User: The target is a Streptomyces LysR substrate-binding domain-containing protein.

Target sequence: MGGLLAMLESREIQLALLWDYHWRRVDDPCLTVTHLIDDPTVLIVARDHRLAGRESVDITELTDENWITRADEHPVADVLARTCQAAGFRPTVSFHAHDYQEAQAMVSIGLGIALAPRPALTNLLSGIEAVSLRPSAPTRRILLARLTERRPTPAESAAEELFREVSRDIEKGYER

Starting nanobody, numbered sequentially: EVQLVESGGGLVQAGGSLRLSCVASGITLSTLANAWYRQPPGNERDWVATIIVVLPNYADSVKGRFTVSRDNAKNTLYLQMNSLEPEDTATYYCWDFLTDIWGQGTLVTVSS

In silico complex, binder last:
Amino acid sequence: MGGLLAMLESREIQLALLWDYHWRRVDDPCLTVTHLIDDPTVLIVARDHRLAGRESVDITELTDENWITRADEHPVADVLARTCQAAGFRPTVSFHAHDYQEAQAMVSIGLGIALAPRPALTNLLSGIEAVSLRPSAPTRRILLARLTERRPTPAESAAEELFREVSRDIEKGYER
Amino acid sequence: EVQLVESGGGLVQAGGSLRLSCVASGITLSTLANAWYRQPPGNERDWVATIIVVLPNYADSVKGRFTVSRDNAKNTLYLQMNSLEPEDTATYYCWDFLTDIWGQGTLVTVSS
């Protein structure tokens, strides 16, 4: 099962924001899920890295790279391991970052490369660039969930429509 | 540069109030979900409050005392903290759901 991002509970509303990846889909029959957003993974590299300026990179080109990943059991570590395994290699991790700001900083000084969700804006830390992955980036789904046996209240239905509208606006921002 | 910057922390006596702000730059705060977390001295980071679009949700320990809000025009997340207790002493962090970016934190100390 994917991860829980947030719960929204009141007398009339019981909703959750969840996420998953294709290898660990949310499939609990107690939950009815609505797909809101596809959040693809990108590669970030230092501006002077050999891959900087590429439109895209095949994952098999990354076998000799040093990687920066998130500390502990963060899902990005699982994404990296699975992506590299599918391409036939194990990543060498040189640093475990506490958050994406630290990861970007380590990439910028040449300590390694990293996977990150696509930024909501075009503003990356100075000295790094984002590069697309081939054949397809791992994609995090952002989901809205409710209990299947519970009928939606009018408040929940209105909230779901608002989530859909906001999600469309967010995805439009990805195209900029 | 992308960052979240918390402010408004400080020393306050039990029963007092503080308002925390978290200003985003380089990103637009997500209209989907933002949150406040806190880390008491020597303890793990705990969830405090989440705002999903315009709908707030709270940890049981702060319900009725804290209010989360977001001003999208100012790109700022707020936490209004009333009736503060010594157990509310912690470093408070803001968080953006879509980018998974955390702020540096602001320290709140509640004296008895």
């Amino acid at each position: 099962m994917g991860g829980l991002l947030a719960m929204l509970e009141s007398r009339e509303i019981q909703l959750a924001l969840l996420w998953d990846y294709h290898w660990r889909r949310v499939d609990d029959p107690c939950l009815t899920v609505t797909h809101l957003i596809d959040d693809p993974t990108v590669l970030i590299v230092a501006r002077d890295h050999r891959l900087a300026g590429r439109e895209s990179v095949d994952i098999t080109e990354l076998t000799d790279e040093n990687w920066i990943t998130r500390a502990d059991e963060h899902p990005v570590a699982d994404v990296l391991a699975r992506t590299c395994q599918a391409a036939g290699f194990r990543p060498t991790v040189s640093f475990h970052a506490h958050d994406y700001q630290e990861a970007q900083a380590m990439v910028s000084i040449g300590l390694g490369i990293a996977l990150a969700p696509r930024p909501a804006l075009t503003n990356l830390l100075s000295g790094i660039e984002a590069v697309s992955l081939r054949p397809s980036a791992p994609t995090r789904r952002i989901l809205l969930a409710r209990l299947t046996e519970r009928r939606p209240t009018p408040a929940e239905s209105a909230a779901e429509e608002l989530f859909r509208e906001v999600s469309r606006d967010i995805e439009k921002g990805y195209e900029r | 540069e992308v960052q979240l910057v918390e402010s408004g922390g400080g020393l306050v006596q039990a029963g007092g109030s503080l308002r925390l702000s978290c200003v985003a730059s380089g990103i637009t705060l997500s209209t989907l979900a933002n949150a406040w977390y806190r880390q008491p001295p020597g303890n793990e980071r705990d969830w405090v409050a989440t705002i999903i679009v315009v709908l707030p949700n709270y940890a049981d320990s702060v319900k009725g005392r804290f209010t989360v809000s977001r001003d999208n025009a100012k790109n700022t997340l707020y936490l209004q903290m009333n009736s503060l207790e010594p157990e509310d002493t912690a470093t408070y962090y803001c968080w953006d759901f879509l980018t998974d970016i955390w702020g540096q934190g602001t320290l709140v100390t509640v004296s008895s």

Reply: All structures and binding effects here come from prediction, not measurement.

User: If the binder carried L98->V in CDR3, would its binding get stronger?

Reply: No, it is predicted to weaken. Neither this variant nor the starting design docks convincingly, so contacts cannot explain why. The start remains the baseline.

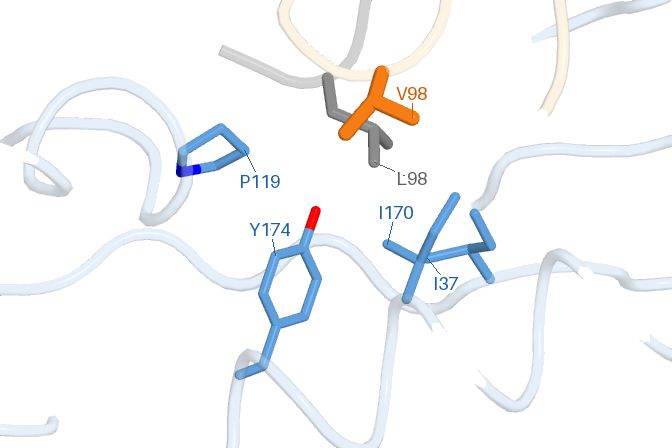
L98->V with target I37, P119, I170 and Y174; close-ups show old side chains in gray, new ones in orange and target residues in blue. Throughout, dashed lines are the polar contacts of just the one model drawn; some don't hold up in repeat predictions, and the text doesn't count them.

User: Does G26->R + T28->I + L55->V gain or lose affinity against the baseline?

Reply: Neither; predicted affinity is conserved. In CDR1, R26 rests against target N123, but I28 finds no lasting partner, nor does V55 in CDR2. None is kept.

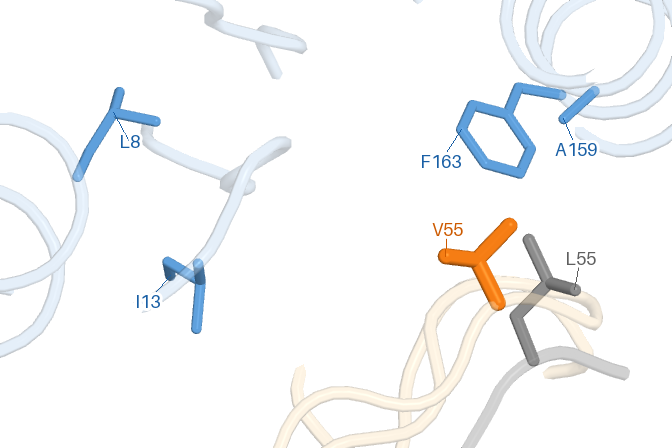
L55->V with target L8, I13, A159 and F163.

User: Will I27->V + L32->K + L98->D let the binder engage more strongly?

Reply: No, less strongly, by prediction. Two hydrophobic residues become charged, but without a reliable pose the cause is unclear. The baseline stands.

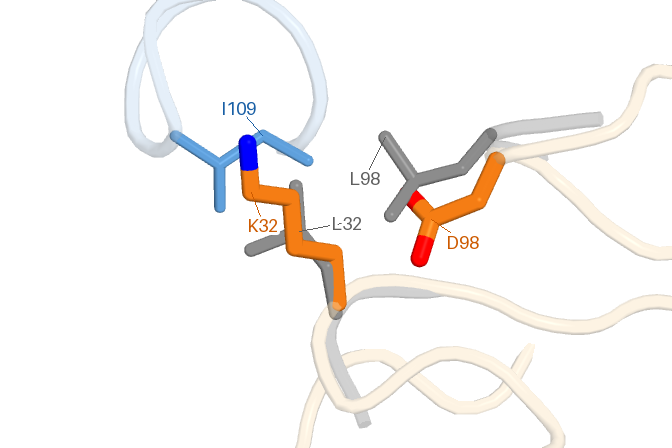
L32->K + L98->D with target I109, the old binder overlaid on the new pose.

User: Does F97->R give better affinity than the baseline has?

Reply: No, poorer predicted affinity, so F97 stays. The pose is still uncertain, though the result suggests this CDR3 position prefers an aromatic ring to a positive charge.

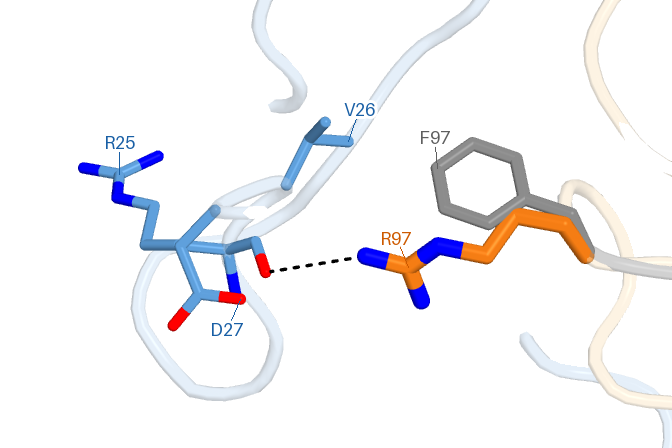
F97->R with target R25, V26 and D27, the old binder overlaid on the new pose.

User: Does S30->Y + I52->K + F97->T favor or disfavor binding?

Reply: It disfavors binding in the model and is dropped. Binder F97 is again replaced, but three simultaneous mutations and an unresolved pose leave the cause open.

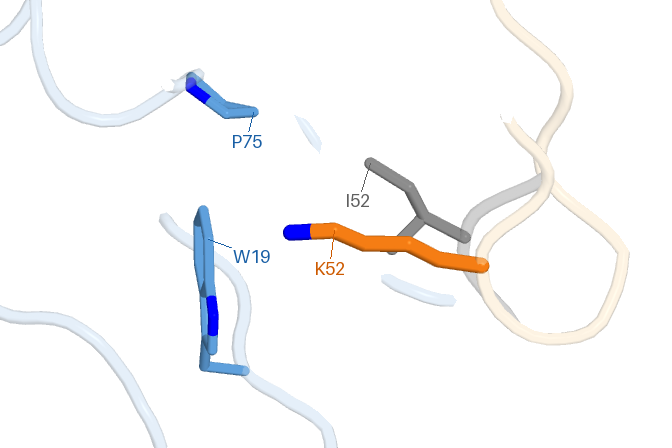
I52->K with target W19 and P75, the old binder overlaid on the new pose.

User: With G26->R + L32->D + L55->M, is binding tightened or loosened?

Reply: Loosened, by the look of the prediction, so the baseline holds. Both variants with a charge at binder position 32 fare worse, but neither isolates it or docks clearly.

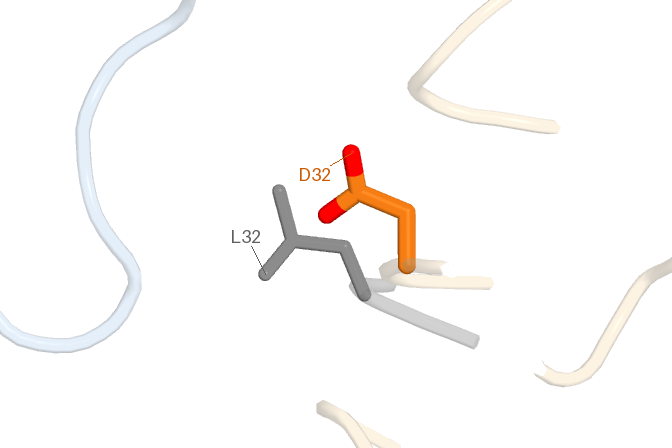
L32->D, the old binder overlaid on the new pose, with no target residue close enough to draw.

User: If the binder carried I101->V, would binding get stronger?

Reply: No, predicted binding stays about the same. This CDR3 valine has no consistent contact with the target, which may be why losing a methyl group matters little. I101 stays.

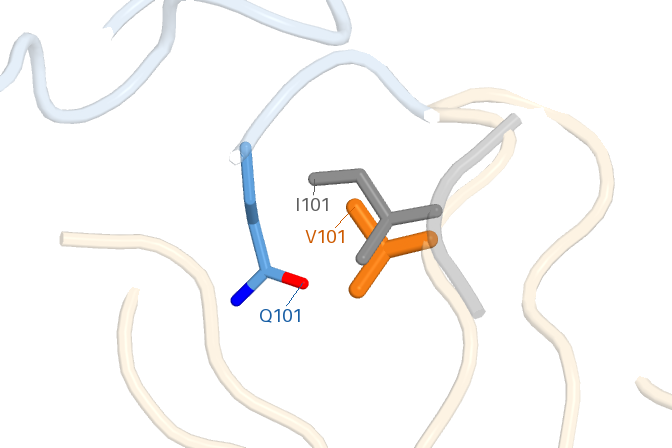
I101->V with target Q101.

User: Does I52->M gain or lose affinity?

Reply: It gains predicted affinity and becomes the baseline. A credible pose emerges, with M52 in CDR2 nestled against target A6, M7, L8, L17 and F163. Methionine is flexible and lacks isoleucine's branch near the backbone, which may help it settle into this hydrophobic patch.

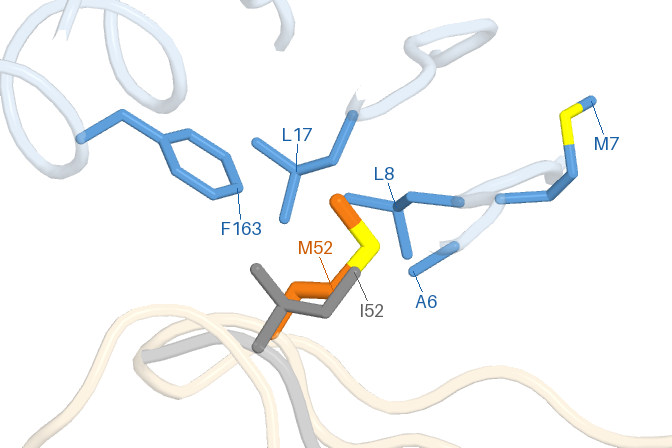
I52->M with target A6, M7, L8, L17 and F163.

User: Will M52->W + L98->M + D100->Y make it engage more strongly?

Reply: No, less strongly in the model, so all three are discarded. W52 keeps target F163 but trades M52's other partners for L15 and A16. M98 keeps target P119, swaps I170 for I37 and forms a backbone hydrogen bond to R140. Y100 gives up D100's hydrogen bond to target H74, instead lying against H74, P75 and R140 and hydrogen bonding to R140. The new contacts apparently fail to compensate, though no single mutation can be blamed.

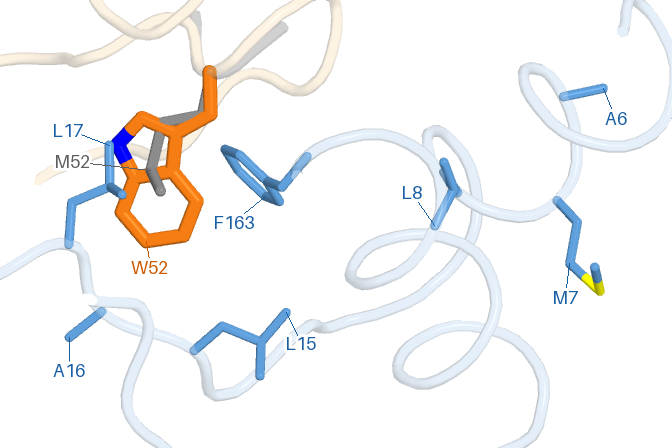
M52->W with target A6, M7, L8, L15, A16, L17 and F163.

User: Does S30->W give better affinity?

Reply: No, about equal predicted affinity. Neither serine nor the much larger tryptophan holds a contact with the target from this CDR1 position, so S30 stays.

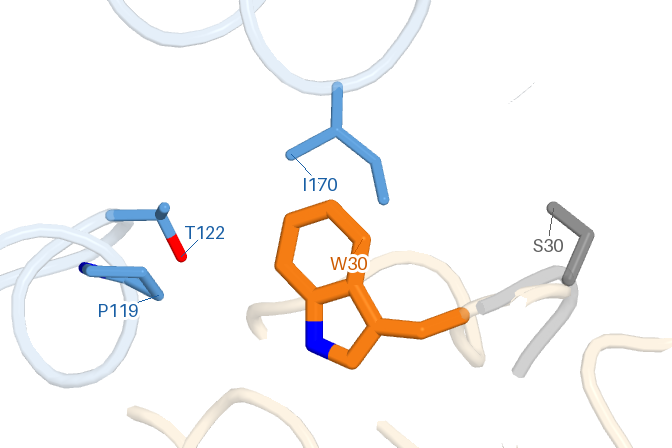
S30->W with target P119, T122 and I170.

User: Does D100->R favor or disfavor binding?

Reply: It strongly disfavors predicted binding and is rejected. Binder D100 hydrogen bonds to target H74, whereas with arginine the whole pose becomes unreliable. Target R70 and R140 lie nearby, so the reversed charge probably meets repulsion.

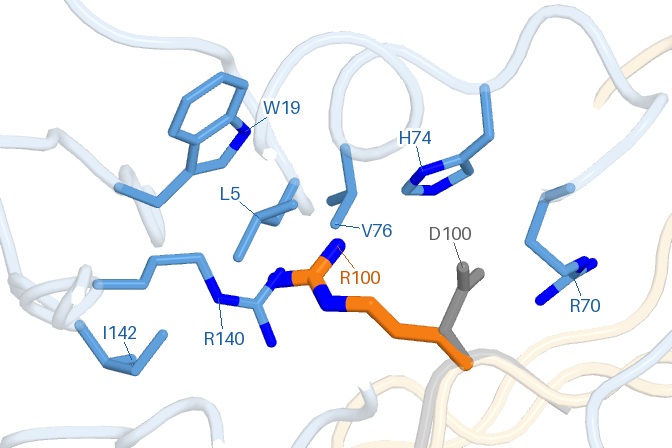
D100->R overlaid on the earlier design's pose, with target L5, W19, R70, H74, V76, R140 and I142.

User: With S30->A, is binding tightened or loosened?

Reply: Seemingly neither, in the prediction. Alanine, like serine, has no stable target partner, so this position appears indifferent to size. The baseline is unchanged.

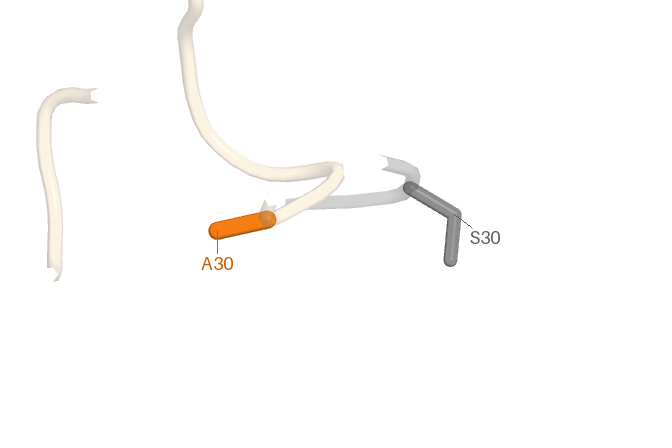
S30->A, the old binder overlaid on the new pose, with no target residue close enough to draw.

User: If the binder carried L55->Y, would binding get stronger?

Reply: Yes, it is predicted to strengthen, and Y55 joins the baseline. Leucine touches target L8 and A159; tyrosine keeps both and adds I13, L162 and F163. Its broad ring likely covers more of this nonpolar surface.

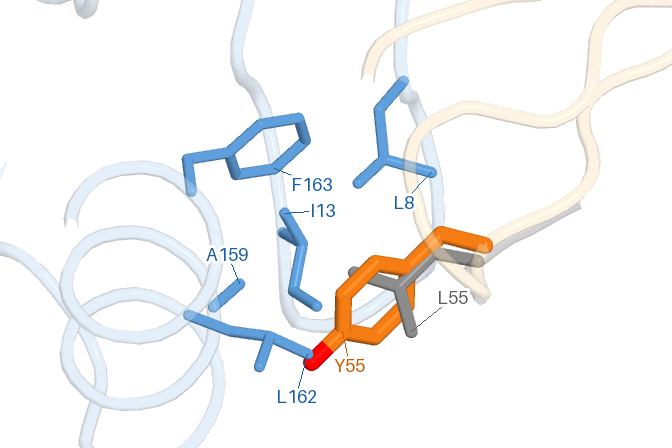
L55->Y with target L8, I13, A159, L162 and F163.

User: Does M52->I + V54->T + Y55->L gain or lose affinity?

Reply: It loses predicted affinity, and the baseline stands. I52 loses target M7 and L17, while L55 retains only L8 and F163. T54, like valine, just grazes target L162. Binder L98 also loses a backbone hydrogen bond to target R140. Undoing two earlier gains plausibly explains the decline, leaving threonine's own effect unknown.

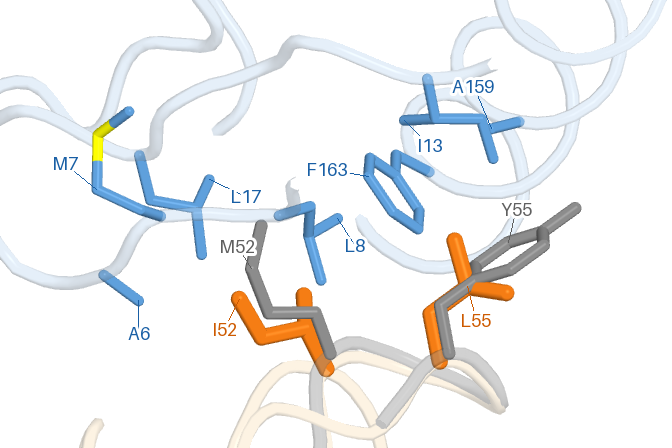
M52->I + Y55->L with target A6, M7, L8, I13, L17, A159 and F163.

User: Will I27->Y + T31->P + N57->Q make it engage more strongly?

Reply: Yes, more strongly by prediction, and all three enter the baseline. In CDR1, I27 only brushes target P119 and T122, whereas Y27 sits against T122. P31 firms up T31's faint contact with target V166 and I170.

In CDR2, N57 touches target L8 and hydrogen bonds to the M7 backbone. The longer Q57 instead lies against target I13 and L15 and hydrogen bonds to the backbone of Q14 and L15. The pose shifts too: binder framework W47 picks up target M7 and I13, while M52 leaves target A6, M7 and L8 and gains L15. The credit cannot be divided among the mutations.

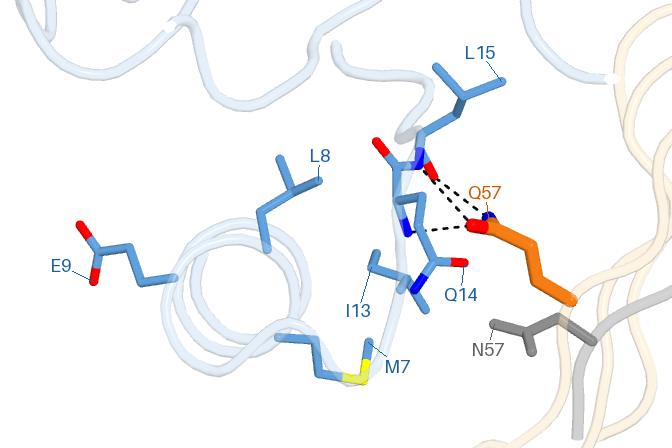
N57->Q with target M7, L8, E9, I13, Q14 and L15.

User: Does T99->S give better affinity?

Reply: No, about equal predicted affinity. T99 in CDR3 presses on target P119, while serine, a methyl group smaller, only skims target Y100, P119 and A120. Binder Y27 also loses target T122, and Y55 loses a hydrogen bond to target E156. The contacts do not explain why this costs so little. T99 stays.

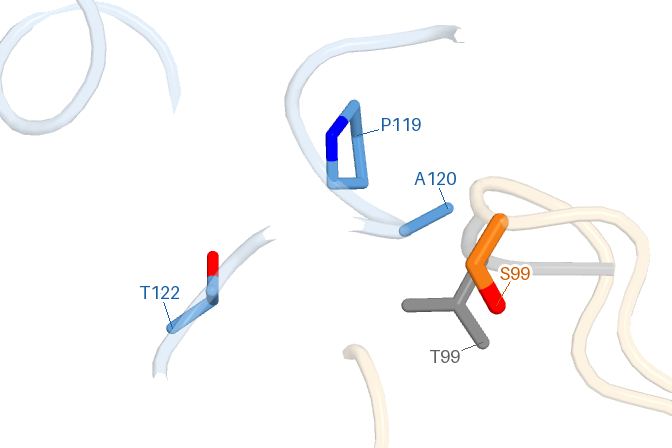
T99->S with target P119, A120 and T122.

User: Does M52->L favor or disfavor binding?

Reply: It does neither in the model. Leucine keeps methionine's contacts with target L15, L17 and F163, missing only A16. Both are hydrophobic and, unlike isoleucine, unbranched next to the backbone, which may be what suits this patch. M52 is retained.

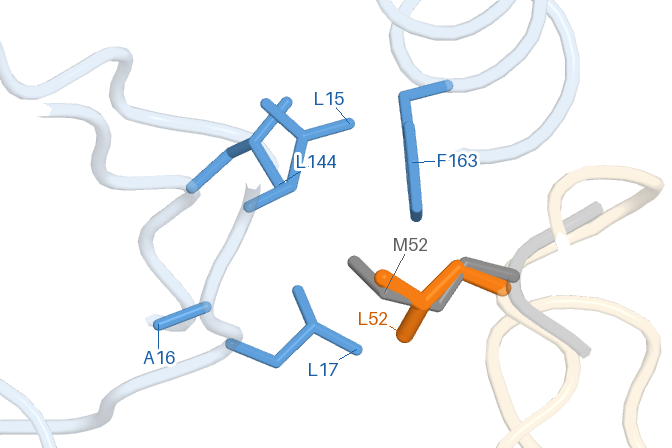
M52->L with target L15, A16, L17, L144 and F163.

User: With G26->T, is binding tightened or loosened?

Reply: Seemingly neither, as modelled. The backbone of binder G26 hydrogen bonds to target N123, which threonine touches only lightly. That bond appears dispensable, and the baseline keeps G26.

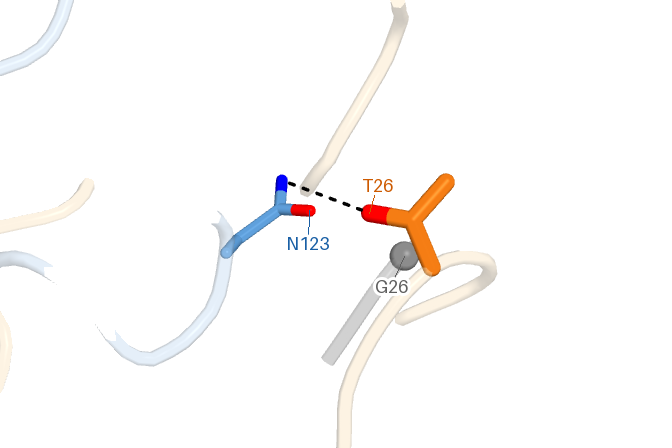
G26->T with target N123.

User: Which design is best overall, and what does this target want?

Reply: The best carries I27->Y + T31->P + I52->M + L55->Y + N57->Q. It has a well-defined modelled interface and is predicted to bind far better than the start.

Final sequence: EVQLVESGGGLVQAGGSLRLSCVASGYTLSPLANAWYRQPPGNERDWVATIMVVYPQYADSVKGRFTVSRDNAKNTLYLQMNSLEPEDTATYYCWDFLTDIWGQGTLVTVSS

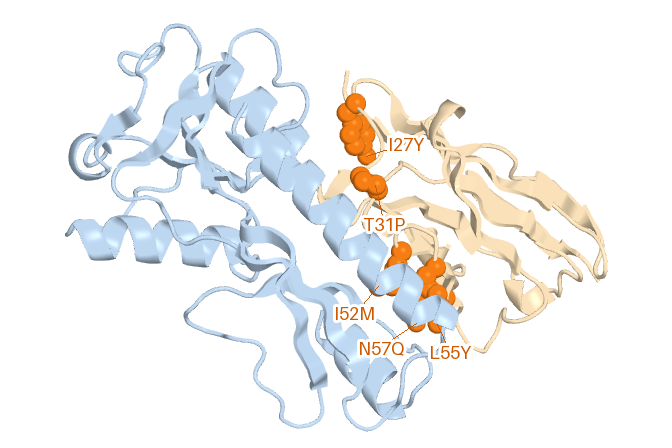
The final complex, with the target pale blue, the binder pale orange and side chains that differ from the start as orange spheres.

The predictions favor broad hydrophobic coverage with a few polar anchors. In CDR2, they favor methionine or leucine at 52 against target L15, L17 and F163, and tyrosine at 55, which ends up on target L15 and A159 with a hydrogen bond to E156. Binder L32 and V53 also cover target F163. Y27, P31 and Q57 are favored as a set, the first two supplying rings for packing and Q57 an amide for the target's backbone.

In CDR3, the predictions favor aromatic F97 against target L17, L18, W19 and I142, leucine at 98 against target P119, I142 and I170, and acidic D100, which forms a salt bridge with target R70 in the final model. Binder positions 26, 30, 99 and 101 tolerate the single substitutions tried without gaining from them.

Above all, the predictions argue against arginine at binder position 100. They also disfavor arginine at 97, valine at 98 and isoleucine at 52, and more tentatively a charge at 32, which is tested only alongside other mutations.